# Mutating a minibinder against a NifU N-terminal domain protein

The target is NIF system FeS cluster assembly NifU N-terminal domain-containing protein.

Target sequence: MNEVKSLMIKSGYSDKAIDYYLQKINVGELKDPSVKVIYTGPCGDTMEIFLEISSNVIEDAKFQAIGCAGAFVSGSALMEMIKGKTLEQSEKIHEMNVIDDLGGIPEAKIHCACLAVRTLRMAIEKFKGSEFHPGTVYKPQ

Starting minibinder: MKYVVTIPFEGADDALHVDRSGPQVLPILRRQLESKAREGYTVKSHTTDDEDVLRIIREVFENQ

Here is the predicted structure of the unmutated complex.
């Protein structure tokens, strides 16, 4: 019996959220991303998002994190939701969309969905900023 | 170096999870553990053999 799975069930995570965590869906990094961003939220949870972007579409997305399980499942869901979407479509995603996609997370962990959405928006803004500075080219590692 | 660590706390349904690469993990982890210690939590268990992580846990929770 997986002790982490039991703890997440008791905490109120949905089956989908637990599956995302156990399978580490979208956890990792991209070798040569179009952009990457790291953000630490007010609670101290830290997320790093890696995006591969081509022709205004997110082709691939991965993340790494330090924080609660809520941060990991929110990151997993958000990265899955944005693959194949335009930057504009991805910018419209709100934390409640992530929570709804997961099928529910503990109320105390709603801020983790906010963390993921905030980090994504920062990554998109960073990517757009590198396109609008013709005298300085920024290429994230 | 990639760190994959899970640290559940006594009396809580909460745990600290790490899945991230790079040496910057250790100072971030220390700050998170120090915050939990200030809130009165103690470590229930951990999933790591990493000597640097084990030392941080010991320094934050066992050295008082």

Every structure and binding outcome described here is computed, and none is measured.

## Design 1: D19E

Binder D19, on strand 2, forms a salt bridge with target K24, packs against V27 and F72, and hydrogen-bonds backbone to backbone with A65. What happens when this acid is lengthened to glutamate?

Result: The modelled interface holds steady, and the starting design remains the running best. E19 keeps all these contacts, so the site seems to accept either acid.

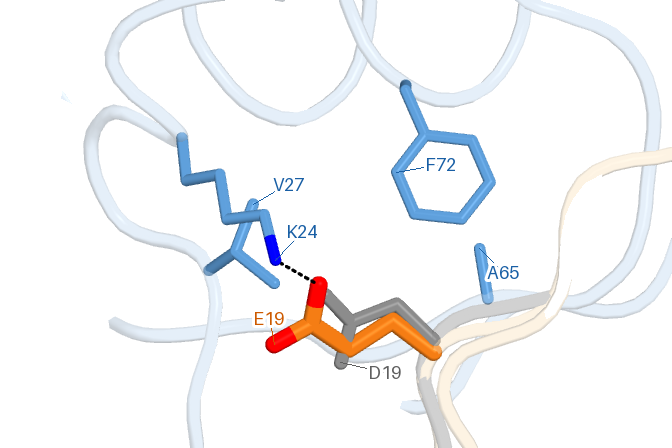
D19E beside target K24, V27, A65 and F72, with the old side chain gray, the new one orange and the target's residues blue. These views use one predicted model apiece and draw its polar contacts as dashes; a bond that most other predictions lack is treated as absent in the text.

## Design 2: V18R

Binder V18, also on strand 2, rests against target I66. How does arginine fare here?

Result: The modelled interface deteriorates sharply, and the mutation is dropped. No reliable binding pose emerges. A long, charged side chain probably suits the greasy I66 poorly, and valine's preference for strands may also be missed.

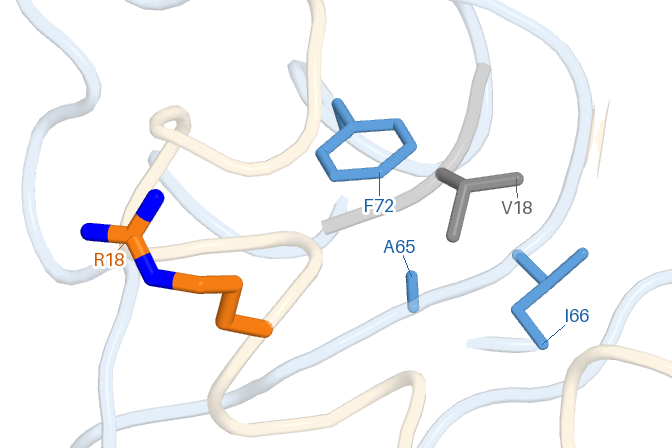
V18R laid onto the earlier design's pose, near target A65, I66 and F72.

## Design 3: D13E

Binder D13 lies in a loop and makes a backbone hydrogen bond to target S11. What does glutamate do there?

Result: The modelled interface is essentially unchanged, so D13 stays. The hydrogen bond survives, as one made through the backbone often can. Elsewhere, binder K44 meets target E3, while binder I28 leaves target T46.

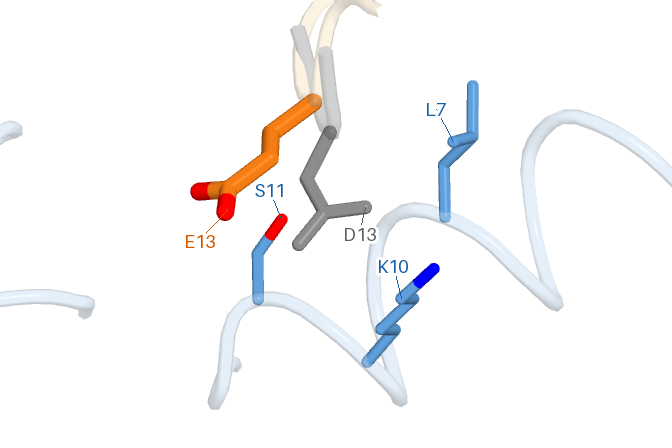
D13E with target L7, K10 and S11.

## Design 4: A15Y

Binder A15, in the same loop, only grazes target L7, G67 and C68. What follows from giving it a tyrosine ring?

Result: The modelled interface deteriorates, and alanine is kept. The binder's placement becomes uncertain, leaving no dependable contacts to explain the decline.

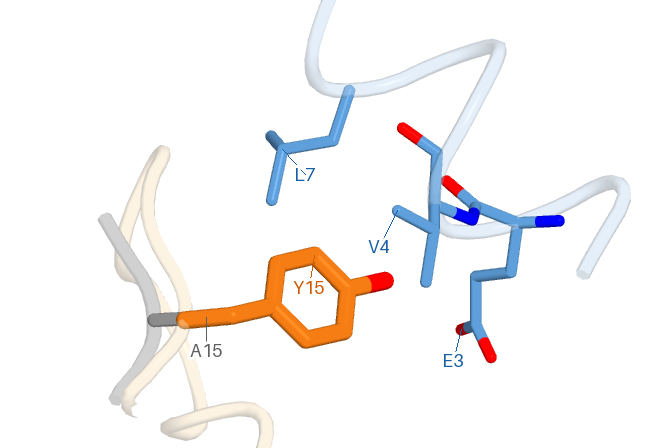
A15Y with target E3, V4 and L7.

## Design 5: H17K

Binder H17, on strand 2, lies against target V4, Y21, C68, A69 and F72. It also hydrogen-bonds to Y21 and pairs its backbone with G67. How does lysine compare?

Result: There is little change in the modelled interface, and H17 stays. K17 retains only the packing with Y21 and F72 and the backbone bond to G67. This suggests that strand pairing matters more here than the histidine ring.

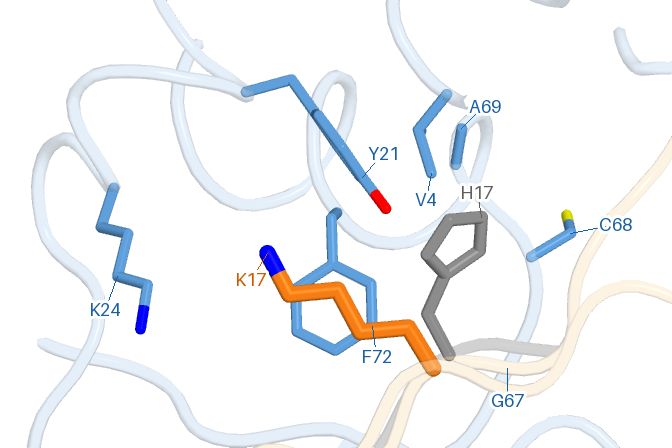
H17K among target V4, Y21, K24, G67, C68, A69 and F72.

## Design 6: Q32M

Binder Q32, on helix 1, touches target G44 and hydrogen-bonds to its backbone and to D45. What if nonpolar methionine takes its place?

Result: The modelled interface stays about level, and the mutation is set aside. M32 gives up the hydrogen bonds and lies against G44, D45 and I66, so added packing may offset the lost polar contacts.

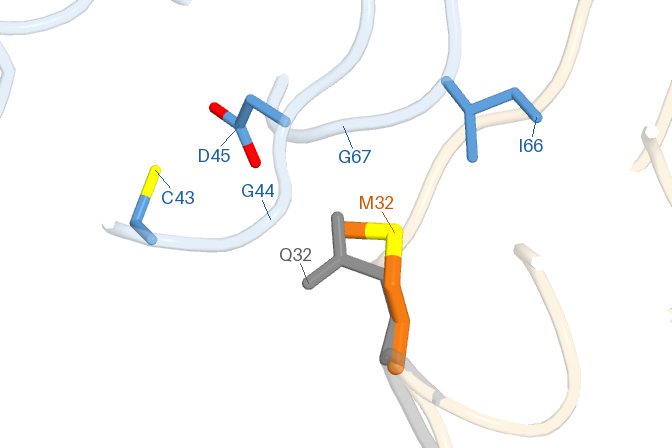
Q32M with target C43, G44, D45, I66 and G67.

## Design 7: D19P

Binder D19 engages target K24, V27 and F72 through its side chain, and A65 through its backbone. What does proline do in this position?

Result: A steep deterioration of the modelled interface leaves the starting design as the running best. No trustworthy pose is found. Proline lacks both the acid and a backbone NH, and it distorts strands, so it probably disrupts pairing with the target.

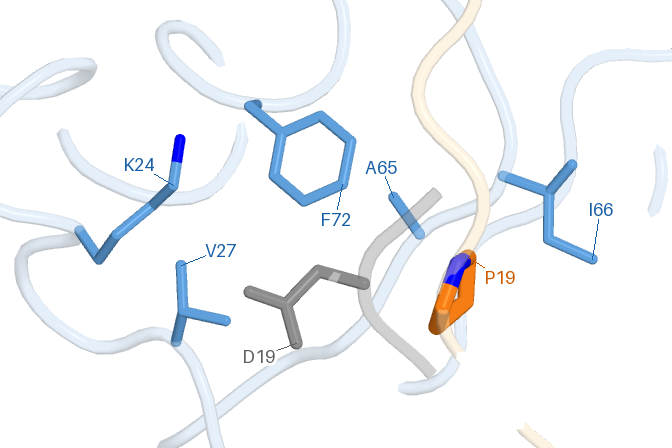
D19P with target K24, V27, A65, I66 and F72.

## Design 8: R20M

Binder R20, on strand 2, makes a salt bridge with target E48 and leans on Q64 and I66. What comes of exchanging it for methionine?

Result: The modelled interface improves greatly, and this design becomes the running best. M20 loses the salt bridge but settles against I38, T46, M47, Q64, A65 and I66. Binder Q24 also reaches target I38, and binder K44 reaches target E3. Covering this partly hydrophobic strand surface with a flexible, uncharged side chain is apparently worth more than the charge pair.

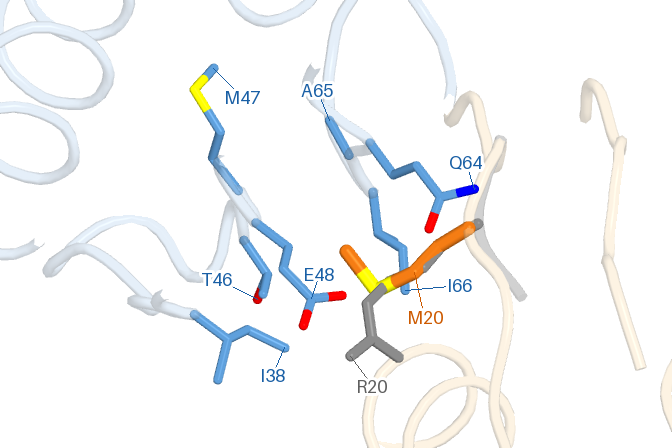
R20M with target I38, T46, M47, E48, Q64, A65 and I66.

## Design 9: S35G

Binder S35, on helix 1, has no consistent contact with the target. Does trimming it to glycine matter?

Result: The modelled interface is much the same, so serine stays. G35 is equally out of reach, and the lost contact between binder Q24 and target I38 appears to cost little.

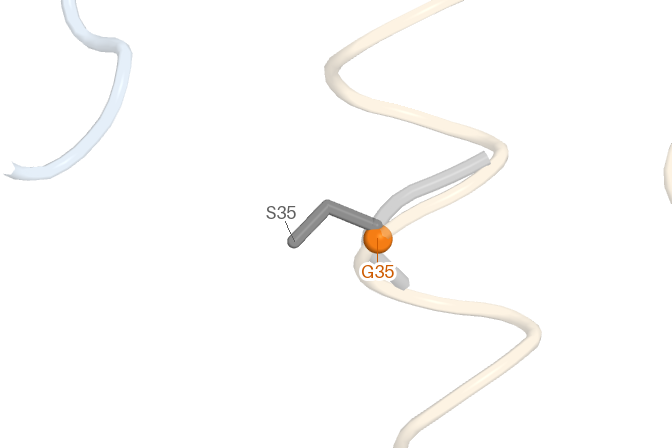
S35G, with no target residue close enough to be drawn.

## Design 10: A15W, Q32R and K36I

In the running best, binder A15 brushes target G67 and C68, binder Q32 hydrogen-bonds to target G44 and D45, and binder K36, on helix 1, makes no lasting contact. What do tryptophan, arginine and isoleucine do together?

Result: The modelled interface improves, and all three mutations enter the running best. W15 packs against target V4, L7, M8, Y21 and A69 and hydrogen-bonds to Y21, while binder H17 withdraws from V4 and Y21. R32 forms a salt bridge with target D45, touches G44 and hydrogen-bonds to the backbone of C43. I36 stays clear of the target. Binder D13 picks up target L7 and K10, and binder L16 picks up target I66.

Tryptophan's broad ring suits the hydrophobic helical patch and arginine complements D45, but no single mutation can be credited. Since tyrosine at position 15 fared poorly in the starting design, aromatic bulk alone seems insufficient.

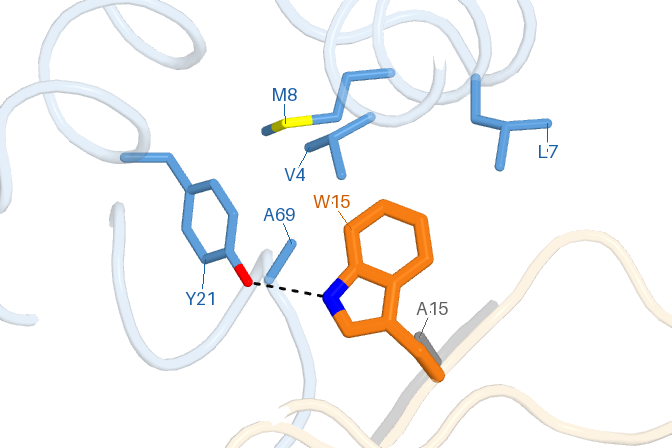
A15W with target V4, L7, M8, Y21 and A69.

## Design 11: W15A, D19N and Q24L

Binder W15 covers the patch around target Y21, binder D19 pairs with target K24, and binder Q24, on helix 1, skims target I38 and E48. How do alanine, asparagine and leucine fare in their places?

Result: Together they make the modelled interface deteriorate, and none is kept. A15 leaves the patch, though binder H17 regains target V4. N19 keeps its packing and backbone bond but loses the salt bridge, and L24 hardly reaches I38. The missing ring and the missing charge are both plausible causes, and this design cannot separate them.

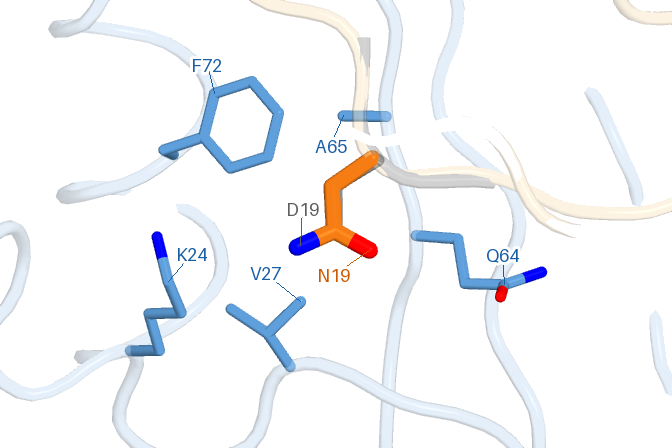
D19N with target K24, V27, Q64, A65 and F72.

## Design 12: K2L, D14F and I28R

Binder K2, on strand 1, grazes target Q64. The binder's loop residue D14 forms a salt bridge with target K109, and its helix residue I28 rests on target T46 and I66. What is the combined effect of leucine, phenylalanine and arginine?

Result: The modelled interface holds its level, and the running best stands. L2 remains peripheral, and F14 loses the salt bridge. R28 leaves I66, packs against target I38 and T46, and hydrogen-bonds to T40. Gains and losses may cancel, or these positions may simply be tolerant.

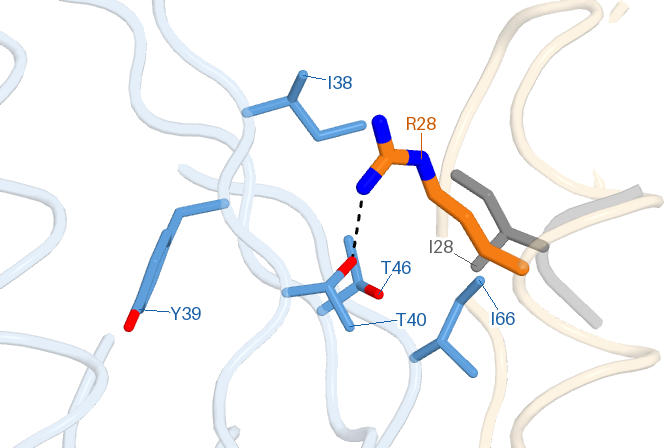
I28R with target I38, Y39, T40, T46 and I66.

## Design 13: V25R

Binder V25, on helix 1, now makes only glancing contact with target I66. What happens with arginine here?

Result: The modelled interface deteriorates badly, so valine stays. R25 also just brushes I66. Salt bridges from binder D13 to target K10 and from binder D19 to target K24 disappear, while binder H17 gains target Y21 and binder L29 gains target I66. These shifts do not clearly explain so large a drop. Possibly a bulky, charged residue disturbs how the helix sits beside I66.

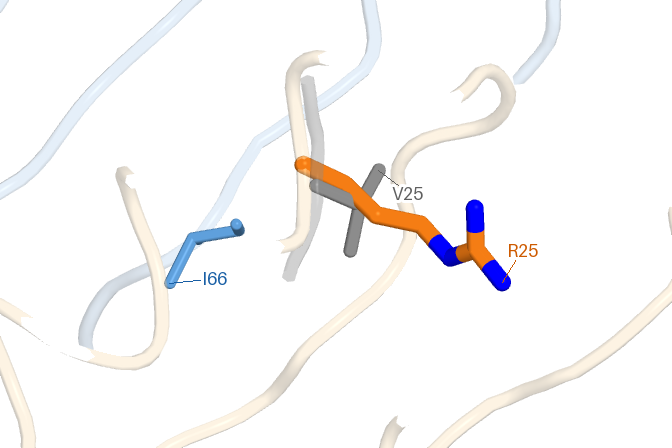
V25R next to target I66.

## Design 14: V25G, L29Q and R32Q

On helix 1, binder V25 and L29 lightly touch target I66, while binder R32 engages target C43, G44 and D45. How does the helix respond to a glycine and two glutamines?

Result: Deterioration of the modelled interface is severe, and all three mutations are discarded. The binder has no dependable pose. Glutamine at position 32 allowed a pose in earlier designs, which casts suspicion on the other mutations without isolating either. Removing hydrophobic side chains and adding a flexible glycine could loosen the helix.

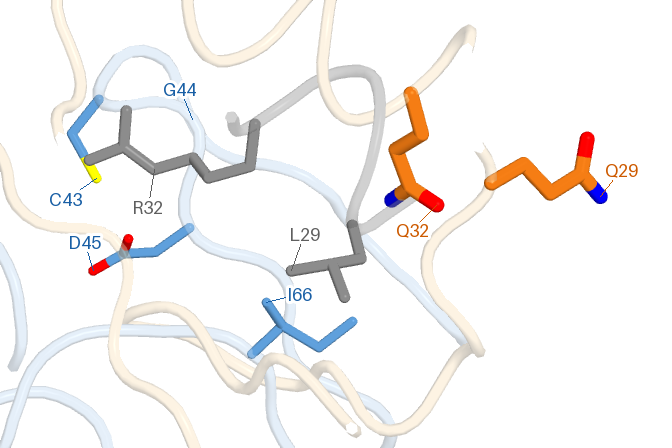
R32Q and L29Q laid onto the earlier design's pose, near target C43, G44, D45 and I66.

## Design 15: R32K

Binder R32 forms a salt bridge with target D45, touches G44 and hydrogen-bonds to the backbone of C43. How does lysine compare?

Result: The modelled interface shows no real change, and arginine is retained. K32 reproduces these contacts, so either long, positive side chain seems to serve.

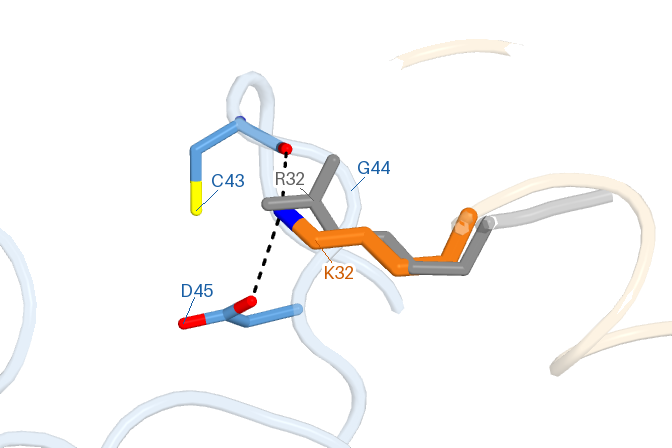
R32K with target C43, G44 and D45.

## Design 16: P8F

Binder P8, on strand 1, has no regular contact with the target. What does phenylalanine do here?

Result: The modelled interface improves, making this design the running best. F8 packs against target V4, although binder D13 loses target L7 and K10. The ring probably extends the hydrophobic cover beside binder W15, and removing proline may also help the strand.

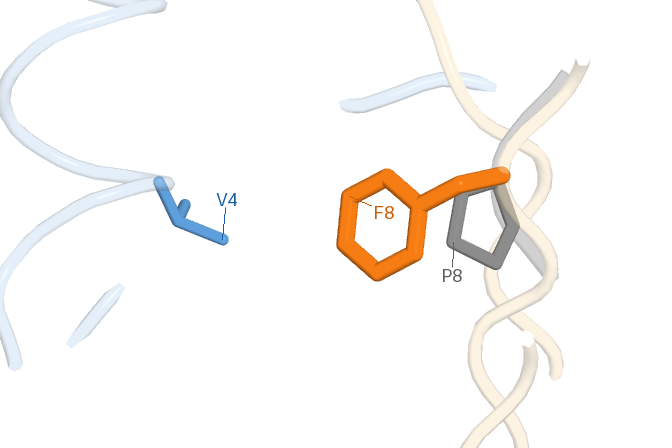
P8F next to target V4.

## What this target wants from a binder

The best design overall carries P8F, A15W, R20M, Q32R and K36I. Its modelled interface is confidently placed and greatly improved over the start.

Final minibinder: MKYVVTIFFEGADDWLHVDMSGPQVLPILRRRLESIAREGYTVKSHTTDDEDVLRIIREVFENQ

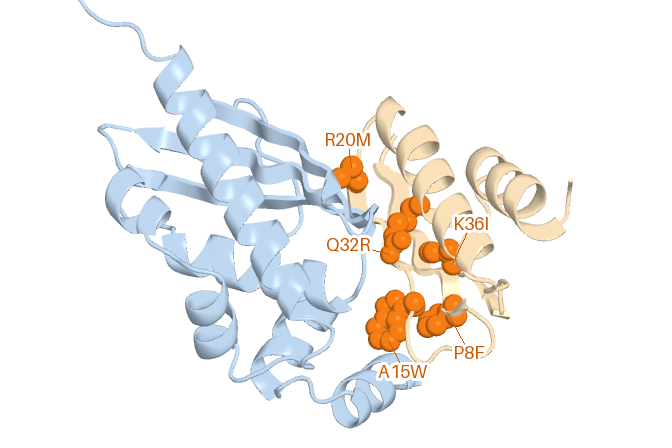
The whole final complex, with the target pale blue, the binder pale orange and the side chains that differ from the start as orange spheres.

The predictions favor a binder strand that pairs with the target's backbone, through binder H17 to target G67 and binder D19 to target A65, with binder S21 hydrogen-bonding to target E29 and Q64. Hydrophobic side chains flank this pairing. Binder M20, the clearest single gain, covers target I38 and I66, and binder L16, V18 and I28 also gather around I66. Binder F8 meets target V4, and binder W15 fills the patch around target Y21, though its contribution was never isolated.

At the edges, the models accept either acid at binder position 19, facing target K24, and arginine or lysine at 32, facing target D45. Binder positions 13, 17 and 35 tolerate the substitutions tried. The predictions argue against proline in the pairing strand, arginine at 18, 20 or 25, tyrosine at 15 and, less certainly, stripping the helix of its hydrophobic residues at 25 and 29.